Minibinder mutations against a GlxA family regulator

The target is the GlxA family transcriptional regulator with amidase domain from Burkholderiaceae.

Target sequence: MIAIQQYMLDNLAVEHTLASLAERAHMSARNMTRLFSKECGIRPTLFLNNARIDAARRYLESTDLPLRDIARWCGFDGTDGLRRTFQRRLQINPADYRSRFRSADSPDRRQDVVAHAR

Starting binder: MDFYELMREAIDADELFDDTEELLDKIEEAAKKAKNKEEAKKYKKLVEDIWQVLEVLQALELKGDFDKKEIRKIKIKYRKIKREFYKLKKKSKQ

Nothing here is measured in a lab: every structure and every effect comes from computational prediction.

1. Phe17→Met, in the binder's first helix, is predicted to boost binding over the starting design. Both side chains rest against target Arg43, where flexible methionine may fit more easily than a rigid ring. Elsewhere, binder Leu24 and Asp25 gain packing and a salt bridge, respectively, with target Arg34, and binder Trp51 reaches target Ala29. This candidate becomes the template, the design on which mutations are made.

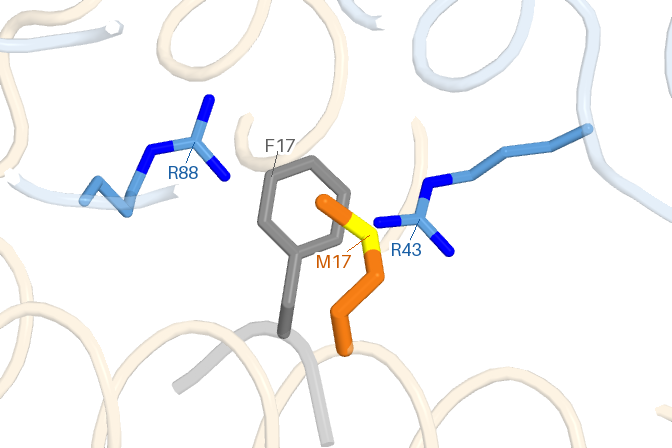
Phe17→Met beside target Arg43 and Arg88, with the old side chain gray, the new one orange and target residues blue. Dashes in these pictures mark polar contacts in a single prediction; some don't hold up in repeat predictions, and the text doesn't count them.

2. With Lys44→Asp + Gln58→Met, both in the second helix, predicted affinity is higher. Met58 keeps the glutamine's contacts with target Leu18, Arg43 and Thr45 and adds Thr33 and Pro44, a partly nonpolar patch that plausibly suits it. Binder Asp65 also gains a salt bridge to target Arg84. Position 44 has no lasting contact in either form, though its charge reversal could still contribute. Both mutations enter the template.

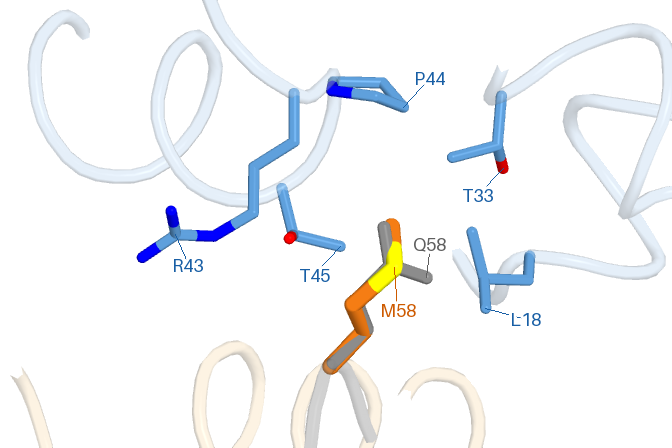
Gln58→Met among target Leu18, Thr33, Arg43, Pro44 and Thr45.

3. The candidate Glu21→Leu + Val47→Gly + Phe66→Leu is predicted to bind better. Position 21 gives up its salt bridge to target Arg43 and just grazes Ser37, while binder Asp14 pairs with that arginine instead. Position 47 stays at the fringe of target Arg30, and loop position 66 trades packing against target Arg88 for a backbone hydrogen bond. Binder Met58 and Glu61 lose packing with target Arg43 and Leu46, respectively. These mixed changes do not clearly explain the gain. All three mutations carry forward.

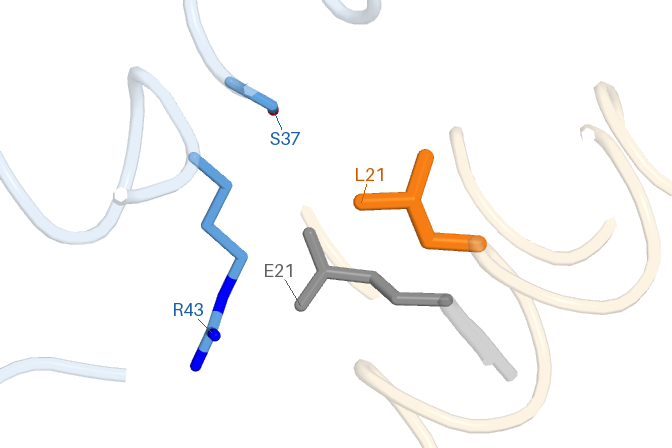
Glu21→Leu with target Ser37 and Arg43.

4. Glu48→Asp is predicted to be tolerated, leaving binding about the same. The shorter acid on the second helix still forms a salt bridge with target Arg30, suggesting that either length serves. The template keeps Glu48.

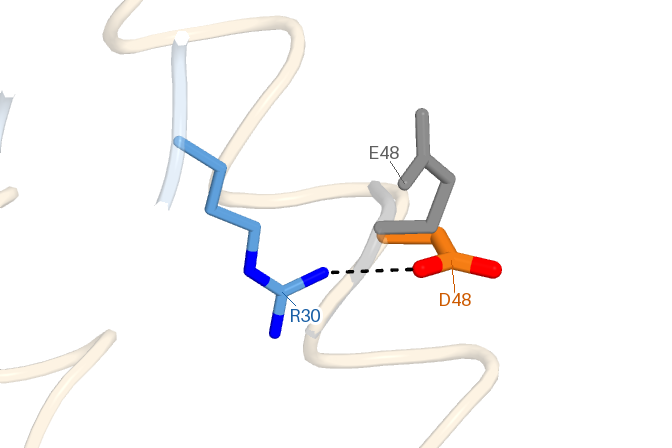
Glu48→Asp next to target Arg30.

5. Leu6→Lys + Ile11→Ala + Trp51→Leu is predicted to diminish binding sharply. Positions 6 and 11 have little or no target contact before or after. Trp51, in the second helix, covers target Ala29, Arg30 and Thr33, whereas leucine misses Thr33. Binder Met58 also loses target Thr33 and Pro44, and the salt bridge from binder Glu28 to target Arg34 breaks. Loss of the large ring is a plausible cause, though this candidate does not isolate it.

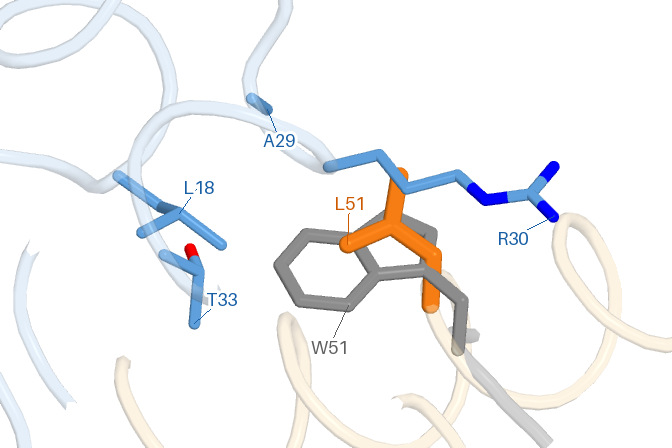
Trp51→Leu with target Leu18, Ala29, Arg30 and Thr33.

6. For Lys42→Glu + Trp51→Leu, predicted affinity is far lower than the template's. Position 42 stays off the interface, and Leu51 retains only target Arg30. Binder Glu48 loses its salt bridge to that arginine, and binder Met58 leaves target Pro44. New packing between binder Leu24 and target Arg30 apparently cannot compensate.

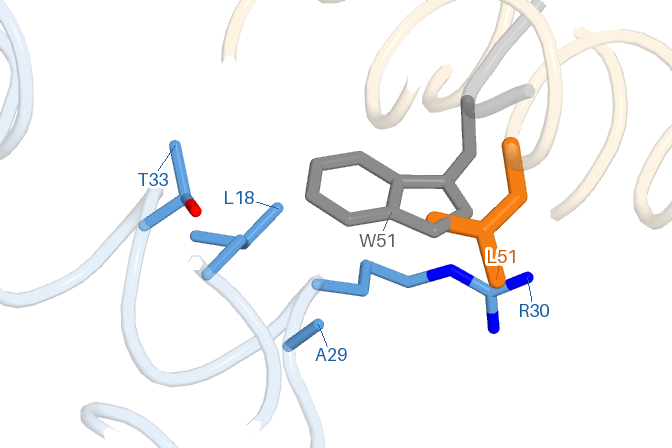
Target Leu18, Ala29, Arg30 and Thr33 around the binder's Trp51→Leu mutation.

7. Glu48→Asp + Trp51→Leu is predicted to be strongly damaging. Asp48 still pairs with target Arg30, but Leu51 falls short of target Thr33. Binder Met58 loses target Thr33 and Pro44, while target Arg34 parts from binder Glu28 and sits near the like charge of binder Lys32. Since Glu48→Asp is tolerated alone, the leucine is the likelier cause.

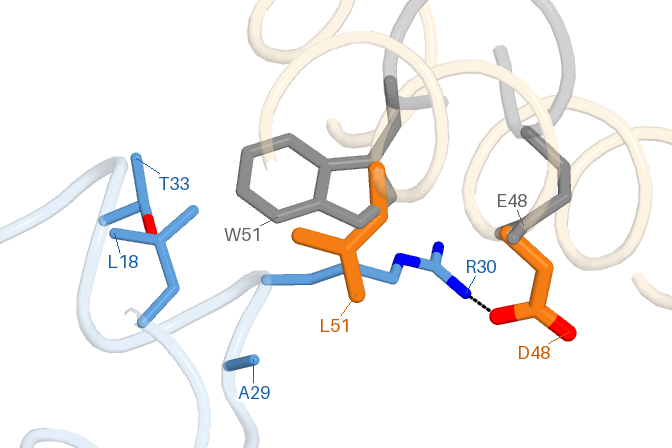
Trp51→Leu + Glu48→Asp near target Leu18, Ala29, Arg30 and Thr33.

8. The candidate Asp14→His + Leu54→Phe + Glu61→Asp is predicted to bind much worse. Histidine turns the salt bridges with target Arg43 and Arg89 into hydrogen bonds. Asp61, in the second helix, keeps a backbone hydrogen bond to target Asn49 and pairs with Arg89, but loses the glutamate's hold on Arg43 and Thr45. Phe54 settles against target Leu18, Thr33 and Arg43, possibly crowding binder Met58, which loses target Thr33 and Pro44. Any of the three could contribute.

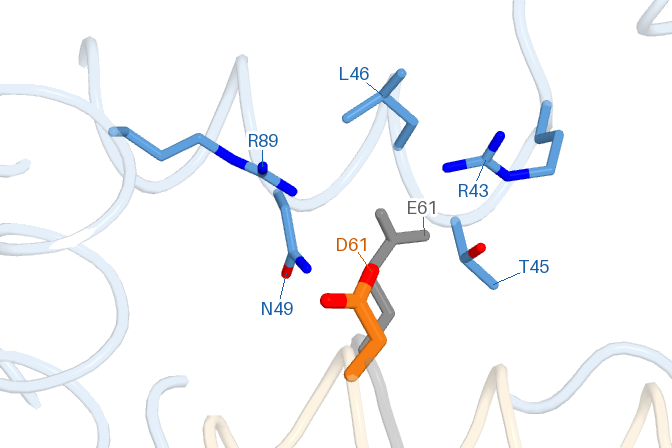
Glu61→Asp with target Arg43, Thr45, Leu46, Asn49 and Arg89.

9. Trp51→Leu alone is predicted to diminish binding greatly. Where tryptophan spans target Ala29, Arg30 and Thr33, leucine merely brushes Ala29. Binder Glu48 loses its salt bridge to target Arg30, and binder Met58 loses target Thr33 and Pro44. This mutation is therefore sufficient for a large drop, and the wider losses suggest that the broad indole ring helps seat the second helix.

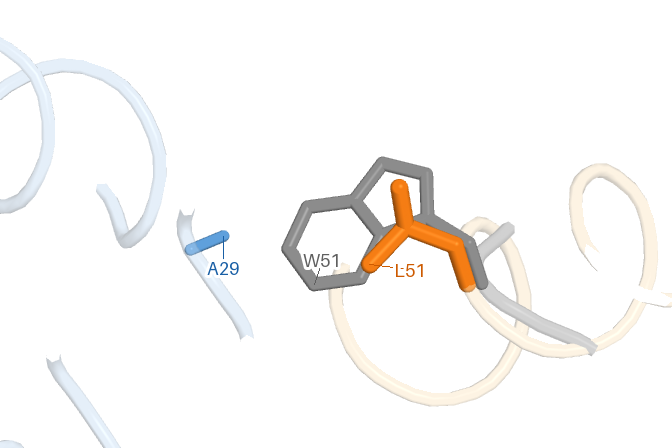
Trp51→Leu beside target Ala29, with the old binder superimposed on the new pose.

10. Glu9→Val + Glu48→Asp + Trp51→Leu gives much lower predicted affinity. Uncharged Val9 cannot keep the first helix's salt bridge to target Arg88, and binder Leu66 also loses its backbone bond there. Asp48 holds target Arg30, while Leu51 again misses target Thr33. The leucine could account for the drop by itself, so the cost of Val9 is unresolved.

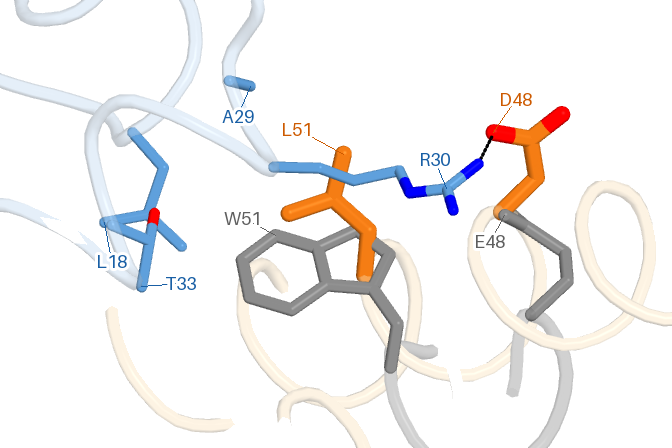
Target Leu18, Ala29, Arg30 and Thr33 alongside Trp51→Leu + Glu48→Asp.

11. Glu9→Gln + Met58→Arg + Leu66→Met is predicted to be severely damaging. The candidate has no reliable placement on the target, so only the old contacts offer clues. Gln9 removes the charge that pairs with target Arg88. Arg58 would bring a positive charge to the patch of target Leu18, Thr33, Pro44 and Thr45, close to Arg43, which is probably a poor match.

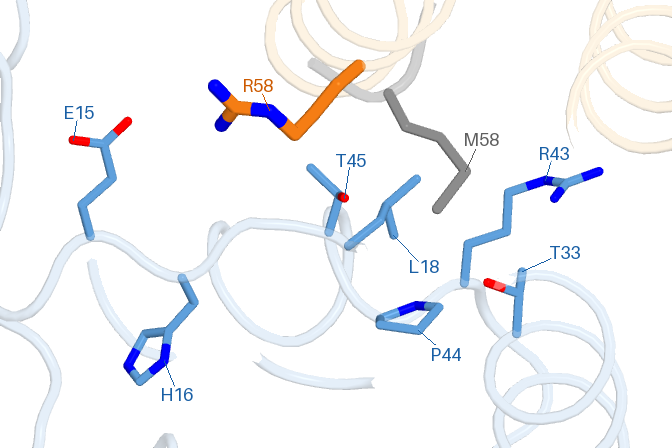
Met58→Arg with target residues including Leu18, Thr33, Arg43, Pro44 and Thr45.

12. With Asp18→Asn + Trp51→Leu, the design is predicted to bind far worse. Position 18 loses only a glancing contact with target Arg43. Leu51 keeps target Ala29 and Arg30 but not Thr33, and binder Glu48 and Met58 suffer the same losses as with Trp51→Leu alone. No separate effect of Asn18 can be distinguished.

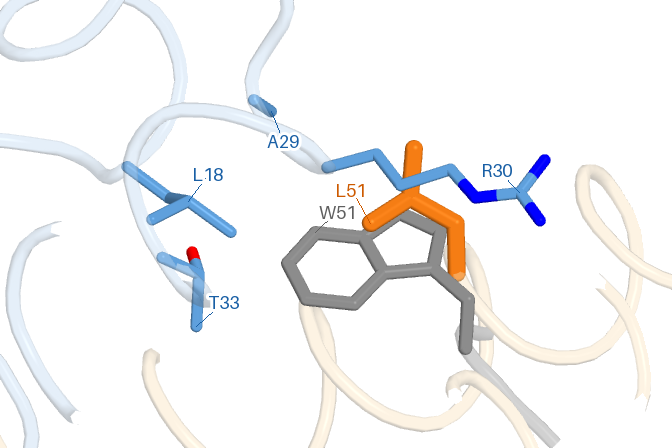
Trp51→Leu shown with Leu18, Ala29, Arg30 and Thr33 of the target.

13. Asp25→Tyr + Glu61→Gln + Leu66→Trp is predicted to diminish binding. Tyr25 lies against target Arg34 in place of a salt bridge, and Trp66 against target Arg88 in place of a backbone hydrogen bond. Gln61 hydrogen-bonds to target Arg43, Thr45 and the Leu46 backbone, but lacks the charge for a salt bridge. The new contacts seem not to repay the lost charge pairs, though each mutation's share is unknown.

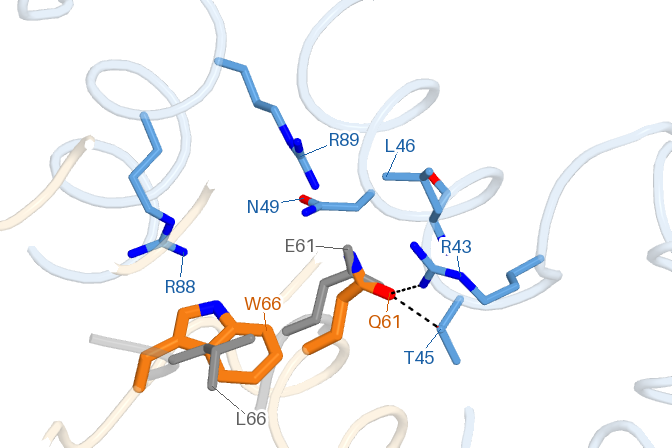
Glu61→Gln + Leu66→Trp with target Arg43, Thr45, Leu46, Asn49, Arg88 and Arg89.

14. Trp51→Lys lowers predicted affinity steeply. The modelled complex is too uncertain to assign new contacts. Lysine lacks the flat surface that covers target Ala29, Arg30 and Thr33, and its positive charge may be repelled by Arg30.

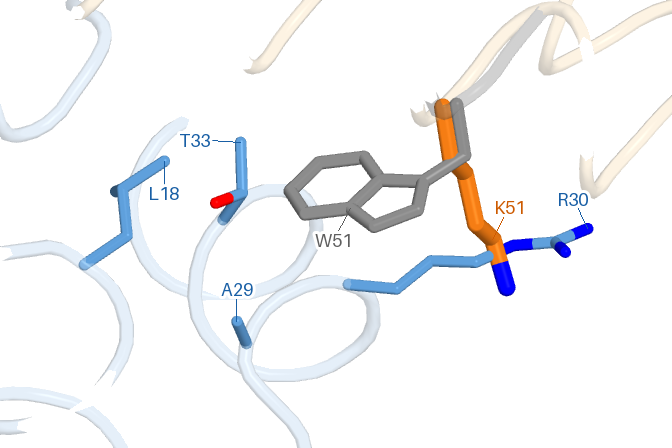
Trp51→Lys superimposed on the earlier design's pose, with target Leu18, Ala29, Arg30 and Thr33.

15. Met7→Ile + Glu61→Tyr is predicted to be highly damaging. No dependable binding arrangement emerges. In the template, Met7 only skims target Gln91, whereas Glu61 engages target Arg43, Thr45 and Asn49. A bulky, neutral ring at position 61 is thus the more plausible cause.

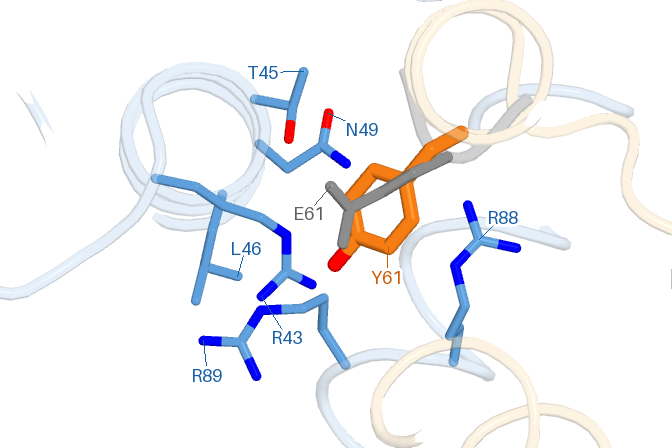
Glu61→Tyr among target Arg43, Thr45, Leu46, Asn49, Arg88 and Arg89.

16. The candidate Phe3→Leu + Glu61→Arg is predicted to bind much worse. Its position on the target is also uncertain. Phe3 has only marginal contact with target Gln91 in the template, so suspicion falls on Arg61, which would face target Arg43 with a like charge.

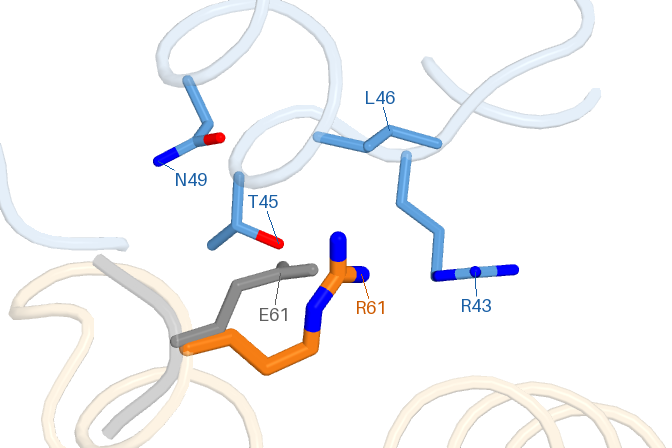
Glu61→Arg with target Arg43, Thr45, Leu46 and Asn49.

17. For Glu48→Asp + Trp51→Lys + Met58→Glu, predicted affinity is far lower. The binder cannot be placed with confidence. On their own, Asp48 is tolerated and Lys51 is enough for a large loss. Glu58 may fit poorly against nonpolar target Leu18 and Pro44, but this candidate cannot establish that.

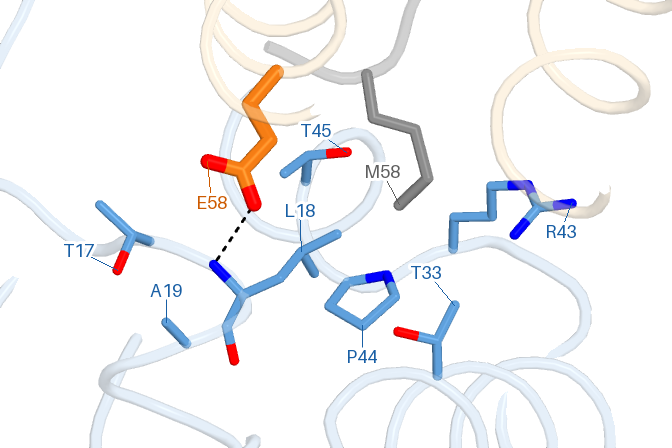
Met58→Glu with target residues including Leu18, Thr33, Arg43, Pro44 and Thr45.

The best design overall is candidate 3, carrying Phe17→Met + Glu21→Leu + Lys44→Asp + Val47→Gly + Gln58→Met + Phe66→Leu. It is predicted to bind far better than the start, with a confidently modelled interface.

Final binder: MDFYELMREAIDADELMDDTLELLDKIEEAAKKAKNKEEAKKYDKLGEDIWQVLEVLMALELKGDLDKKEIRKIKIKYRKIKREFYKLKKKSKQ

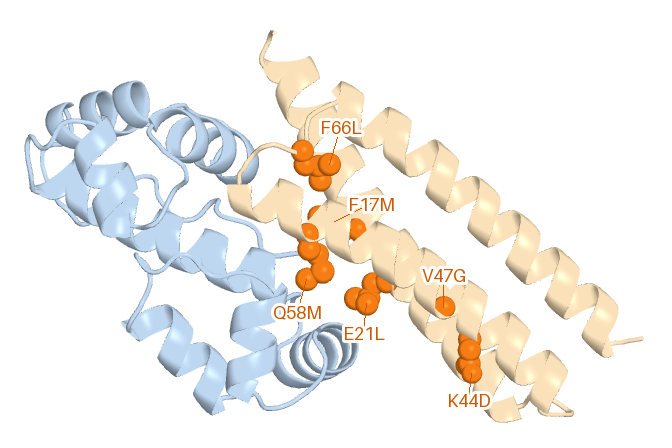
The final complex, with the target pale blue, the binder pale orange and side chains that differ from the start as orange spheres.

Against this arginine-rich site, the predictions favor a binder with hydrophobic anchors surrounded by acids. The clearest requirement is the large aromatic Trp51 over target Ala29, Arg30 and Thr33. Methionine is favored over phenylalanine at binder position 17, against target Arg43. It also appears to suit position 58, against target Leu18, Thr33, Pro44 and Thr45, although that mutation is never tested alone.

Among the binder's acids, Glu61 seems to offer the charge and reach to engage target Arg43 and Thr45 together. Every candidate replacing it fares worse, though always with other mutations present. The favored design also pairs binder Glu9 with target Arg88, Asp14 with target Arg43 and Arg89, Asp25 and Glu28 with target Arg34, and Asp65 with target Arg84. Either acid serves at binder position 48, opposite target Arg30.

The predictions argue against leucine or lysine at binder position 51 and, less directly, against a charge at 58 or shortening, neutralizing or reversing the acid at 61.